User: The target is a DUF4351 domain-containing protein from Clostridia: MFAIGYKEGKQQGQELVAKTILALKEKMFNGDVPKIMDMMNIPQADRTFYLEEINKLEEKQDKQHKRRQ
The starting binder is a nanobody: QVQLVESGGGLVQAGGSLRLSCAASGRGFGYLSVGWFRQAPGKEREFVAAINWNGGSTYYADSVKGRFTISRDNAKNTVYLQMNSLKPEDTAVYYCAARYGSIRRRFTERPAYWGQGTQVTVSS

The two are predicted to dock like this:
Amino acid sequence: MFAIGYKEGKQQGQELVAKTILALKEKMFNGDVPKIMDMMNIPQADRTFYLEEINKLEEKQDKQHKRRQ
Amino acid sequence: QVQLVESGGGLVQAGGSLRLSCAASGRGFGYLSVGWFRQAPGKEREFVAAINWNGGSTYYADSVKGRFTISRDNAKNTVYLQMNSLKPEDTAVYYCAARYGSIRRRFTERPAYWGQGTQVTVSS
Repeated sequence: MFAIGYKEGKQQGQELVAKTILALKEKMFNGDVPKIMDMMNIPQADRTFYLEEINKLEEKQDKQHKRRQ
Repeated sequence: QVQLVESGGGLVQAGGSLRLSCAASGRGFGYLSVGWFRQAPGKEREFVAAINWNGGSTYYADSVKGRFTISRDNAKNTVYLQMNSLKPEDTAVYYCAARYGSIRRRFTERPAYWGQGTQVTVSS
């Protein structure tokens, strides 16, 4: 195994899920994150993790919007 | 969907205190950041205070710092605004507002969910 490869694959999958939740939050369902997570079958144990990832992505977007270049 | 109901408004003399409550219904209160806004007649709505979903950060308008305290009770799905040392200038309709996720400093005026408001009147 390839514990490093497994960990990197898991992180890439988690990033895709977080980006998908954020895209739906911004465009649909009046920002109802629990509903989006229900529809995506996100396990309860993972929901705090994904909320924090979404918050990081939103903060990154705000900083990139403010940069000149 | 989230519904927000404010309570605790009323008439109070200057120097007095009131505690406002914002009861949230719906799901995922532990992921909601909640804040208070107020609007006096003829004026624009202004930010008062907010508390992050995880309870770790609170934010206050300069005009209320040291006098108002925001807190949350996740067991009751409720956010409180303790208002002390009230002044006639605090007279307004107070609105509870919420969004899922962290409070964004530059975008606190864009909450997704709003209550109907509760009147606070401070007499001299």
Where do they meet?

Reply: At a mostly helical site. Numbering each chain sequentially, binder CDR1 and CDR2 lie near target P34, D38, L51 and E52, while CDR3 reaches K25, the loop around D32, and N55, E58 and D62. Nothing here is measured: both the structures and the effect of each mutation are computed. Each mutant is built on, and compared with, the best design so far, called the reference.

User: What do G30S, Y31F and A112S do?

Reply: Together they are predicted to improve binding, so this mutant becomes the reference. In CDR1, Y31 rests on target L51, whereas F31 also reaches R47 and T48, perhaps fitting better without the hydroxyl. S30 has no lasting contact, and S112 in CDR3 only grazes target N30 and G31. No single mutation can be credited.

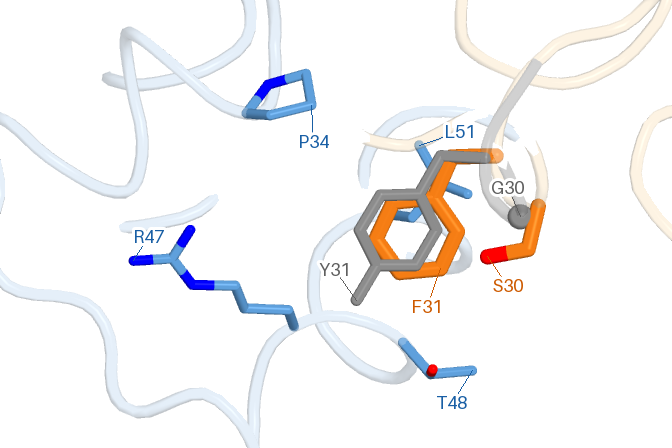
Y31F and G30S near target P34, R47, T48 and L51, with old side chains gray, new ones orange and target residues blue. The close-ups each come from a single predicted structure, whose polar contacts are dashed; the text follows the consensus of the predictions, so the two can differ.

User: And R104S with R105F, in CDR3?

Reply: The pair is predicted to impair binding and is dropped. R104 lies against target E58 and forms a salt bridge with D62, which serine merely brushes. F105 trades a faint D62 contact for target H65, and binder S102 loses a hydrogen bond to N55. Removing two positive charges beside acidic residues may be the cost.

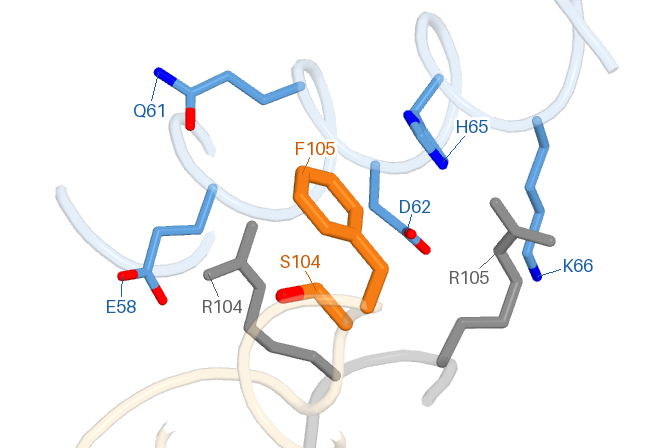
R104S and R105F with target E58, Q61, D62, H65 and K66.

User: What about W53G and R106Q?

Reply: Predicted binding is severely impaired, and the reference stands. W53 in CDR2 covers target L51 and E52, while R106 in CDR3 has no stable contact at this point. The mutant cannot be placed reliably, so losing the large ring is only a plausible explanation.

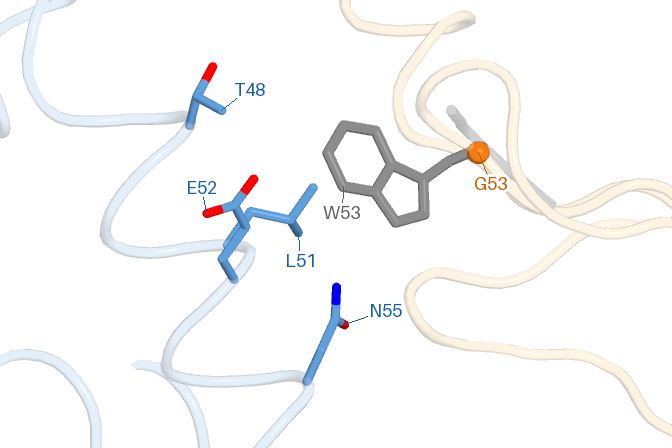
W53G laid onto the earlier pose, with target T48, L51, E52 and N55.

User: How do G28N and R104G fare?

Reply: They are predicted to improve binding, and both are kept. In CDR1, N28 settles against target P34, which glycine hardly reaches. G104 gives up the contacts with E58 and D62, but binder R106 now forms a salt bridge with E58. Glycine may let the loop rearrange so that one arginine replaces another, though neither mutation is tested alone.

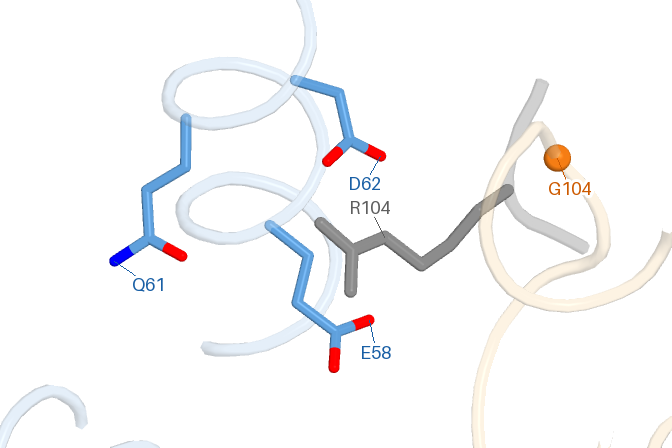
R104G with target E58, Q61 and D62.

User: What does T108I do?

Reply: It is predicted to improve binding and joins the reference. Neither threonine nor isoleucine at this CDR3 position holds a contact with the target, so the contacts don't explain the gain.

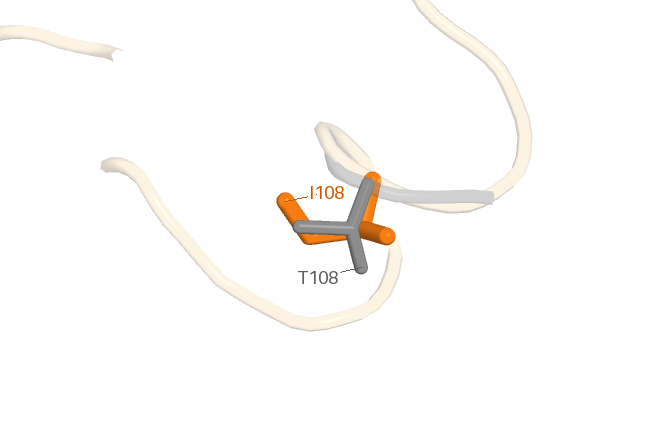
T108I, with no target residue close enough to be drawn.

User: And R99Q?

Reply: This is predicted to impair binding sharply, so R99 stays. The CDR3 arginine forms a salt bridge with target E58, despite sitting near the positive K25. Glutamine makes no lasting contact, and R106 loses its own E58 bridge. The pairing with E58 seems to outweigh any repulsion from K25.

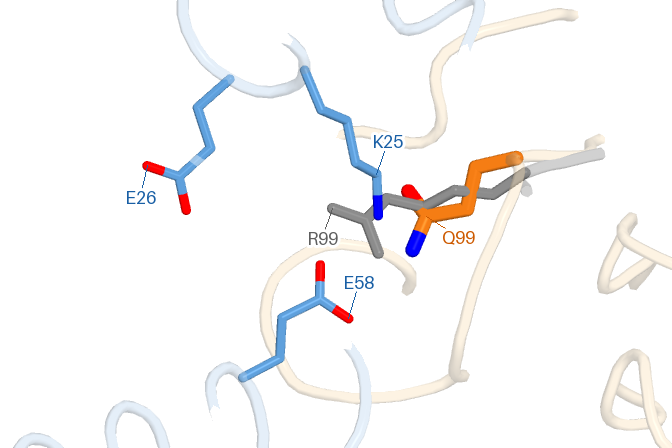
R99Q with target K25, E26 and E58.

User: What happens with R27I, F31Y and R106F?

Reply: They are predicted to impair binding and are discarded. I27 in CDR1 loses the salt bridge to target D38. In the reference, R106 now bridges E26, E58 and D62 and hydrogen-bonds to Q61; phenylalanine keeps none of this. The pose shifts, with Y31 leaving R47 for E52 and a backbone hydrogen bond to N55. The lost charge pairs are likely, but unproven, causes.

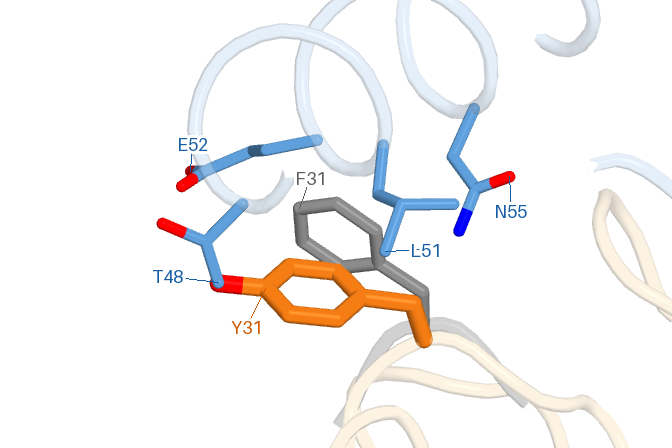
F31Y with target T48, L51, E52 and N55, the old binder laid onto the new pose.

User: How about R27K with S102Q?

Reply: Predicted binding is essentially unchanged, and the reference stays. K27 loses the D38 bridge and just skims target P34. In CDR3, Q102 still lies against target N55 and keeps the backbone hydrogen bond, though not serine's side-chain one. Neither lost interaction appears indispensable.

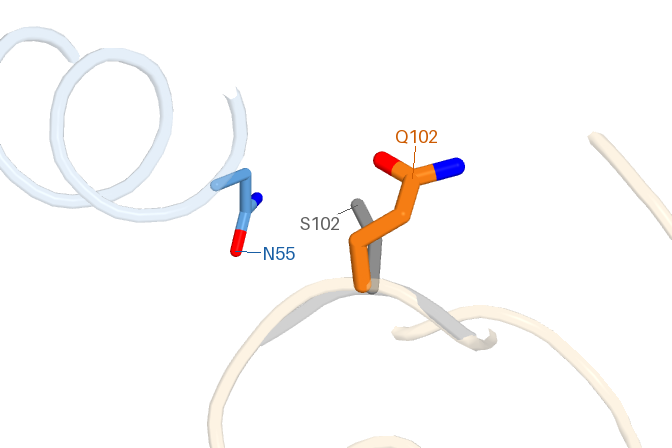
S102Q with target N55.

User: And R27F?

Reply: It is predicted to impair binding, so R27 remains. The ring exchanges the D38 bridge for contact with target P34, R47 and L51. The pose shifts, pulling binder N28 off P34, F31 off R47 and Q1 off D32. Since the lysine mutant tolerates losing the bridge, this displacement or the missing charge may matter more.

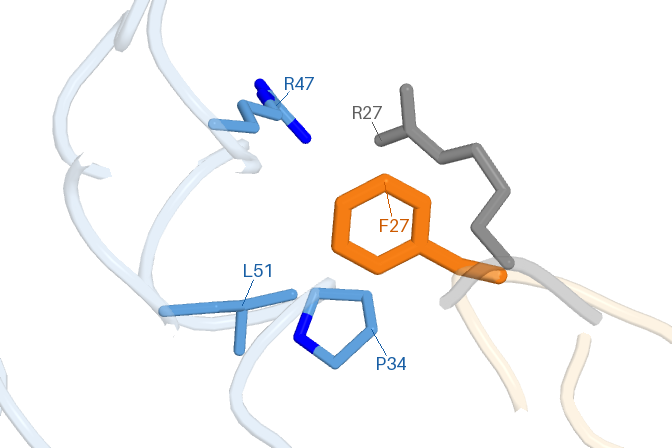
R27F with target P34, R47 and L51, the old binder laid onto the new pose.

User: What do R99G, G101L and R106K do in CDR3?

Reply: They are predicted to impair binding greatly, and none is kept. G99 loses the E58 bridge, and K106 retains only the hydrogen bond to target Q61. Where glycine skims L51 and N55, L101 presses against K25, V33, L51 and I54, but the pose moves and S102 loses its backbone bond to N55. The added hydrophobic contact apparently cannot offset these losses.

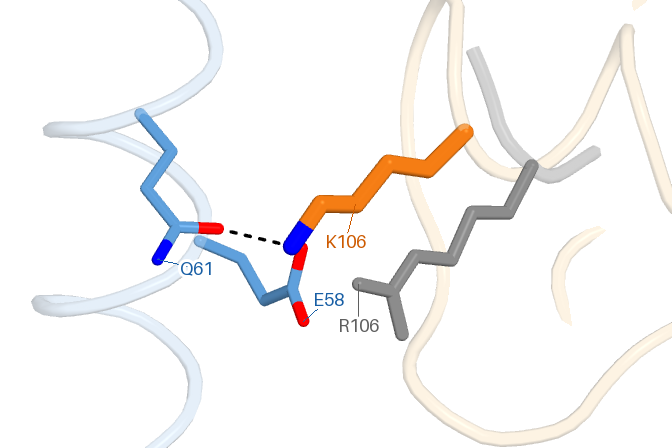
R106K with target E58 and Q61, the old binder laid onto the new pose.

User: What about R105Y, R110A and S112N?

Reply: This CDR3 trio is predicted to impair binding and is set aside. Y105 touches target D62 as arginine does, position 110 stays out of contact, and N112 grazes N30 and G31 like serine. The contacts offer no explanation, though the binder does lose two positive charges.

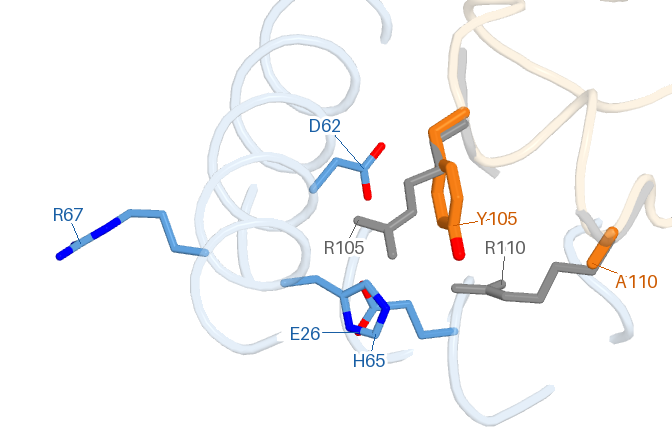
R105Y and R110A with target E26, D62, H65 and R67.

User: And R106Y?

Reply: Alone, it is predicted to impair binding strongly, so R106 is retained. Tyrosine still touches target E58 and hydrogen-bonds to Q61, but cannot form the salt bridges with E26, E58 and D62. This acidic cluster seems to favor arginine's broad, charged tip, which would also fit lysine's failure to keep those bridges.

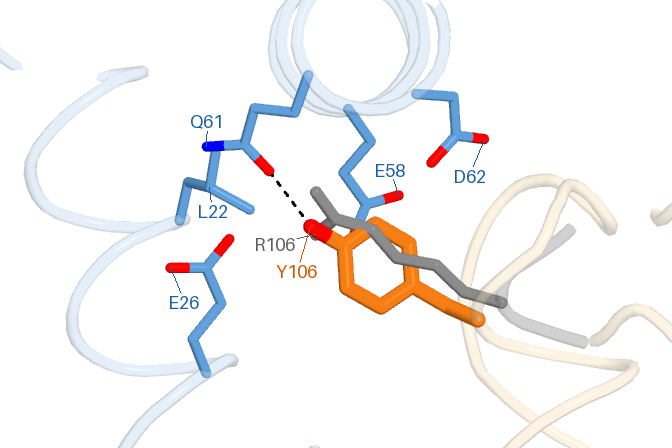
R106Y with target L22, E26, E58, Q61 and D62.

User: How do W53Y and R99Q fare together?

Reply: Predicted binding is again heavily impaired, and the reference holds. Y53 leaves target L51 and E52 to hydrogen-bond with N55. Q99 loses E58, and R106 lets go of E58 and Q61. R99Q alone already carries a large penalty, so tyrosine's own effect is unclear.

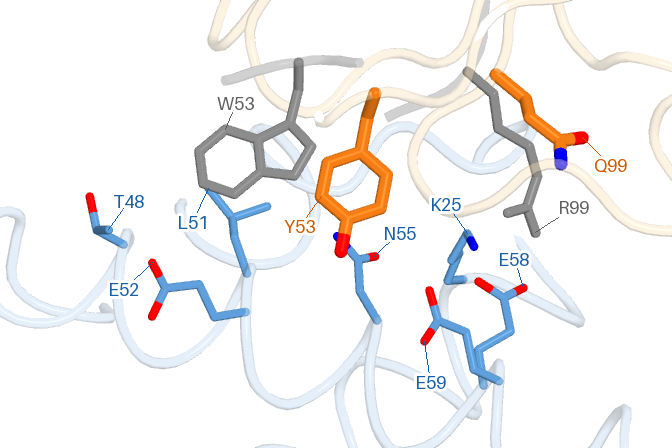
W53Y and R99Q with target K25, T48, L51, E52, N55, E58 and E59.

User: What does Y100F do?

Reply: It is predicted to impair binding and is not adopted. Both rings lie along target D32, V33 and P34, with a backbone hydrogen bond to K25. However, binder Y113 loses its contact with N30 and its hydrogen bond to the D32 backbone. The hydroxyl may help organize CDR3 against this loop.

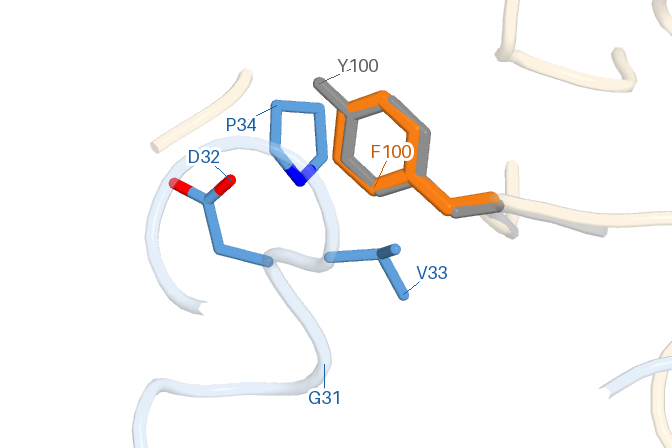
Y100F with target G31, D32, V33 and P34.

User: And S112L?

Reply: Leucine is predicted to impair binding severely, so serine stays. S112 only brushes target N30 and G31, whereas L112 leans on N30, and neighboring Y113 loses its hold on N30 and its bond to the D32 backbone. The larger side chain probably crowds Y113.

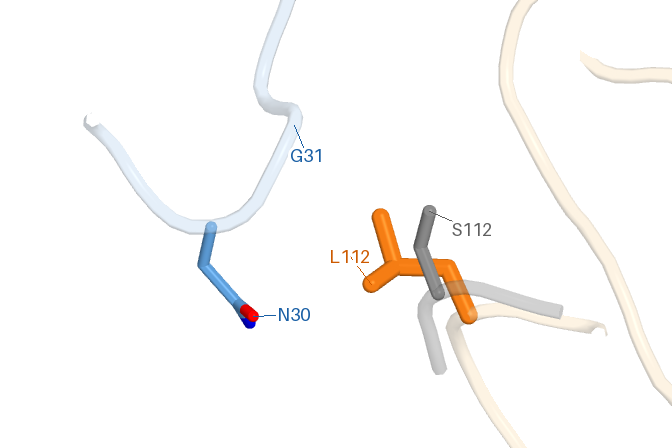
S112L with target N30 and G31.

User: What about Y100L, R106L and Y113D?

Reply: They are predicted to impair binding drastically, leaving the reference in place. They remove both tyrosines facing the target's loop and the arginine in its acidic cluster. No dependable pose emerges, so the new contacts are unknown.

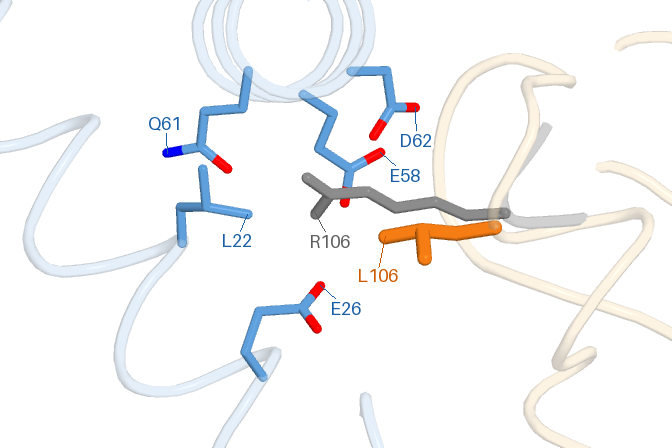
R106L laid onto the earlier pose, with target L22, E26, E58, Q61 and D62.

User: Which design is best overall?

Reply: The one carrying G28N, G30S, Y31F, R104G, T108I and A112S. It is predicted to bind far better than the start, with moderate confidence in the modelled interface.

Its sequence is: QVQLVESGGGLVQAGGSLRLSCAASGRNFSFLSVGWFRQAPGKEREFVAAINWNGGSTYYADSVKGRFTISRDNAKNTVYLQMNSLKPEDTAVYYCAARYGSIGRRFIERPSYWGQGTQVTVSS

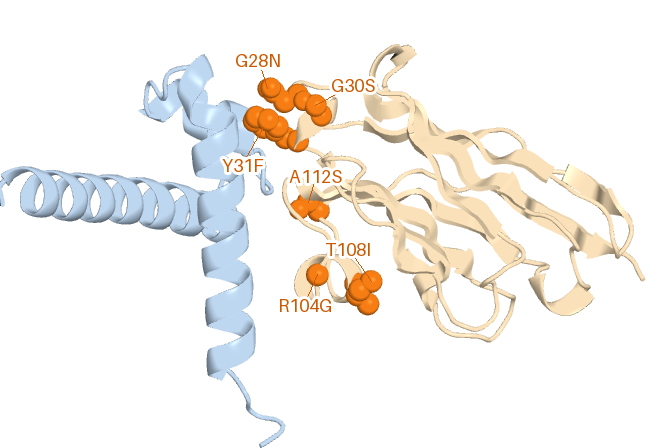
The final complex, with the target pale blue, the binder pale orange and side chains that differ from the start as orange spheres.

User: So what does this target want from a binder?

Reply: The predictions favor arginines at binder positions 99 and 106, facing the acidic patch of target E26, E58 and D62. Along the target's N30 to P34 stretch, they favor tyrosines at 100 and 113, with a small residue at 112. Around target L51, they favor aromatic rings, F31 and W53, although that evidence comes from combined mutations. Binder R27, N28 and S102 add contacts with D38, P34 and N55, and positions 27 and 102 allow some variation.

They argue against removing the charge at 99 or 106, dropping the hydroxyl of Y100, or placing bulky hydrophobic residues at 27 or 112, where new contacts come at the expense of their neighbors' existing ones.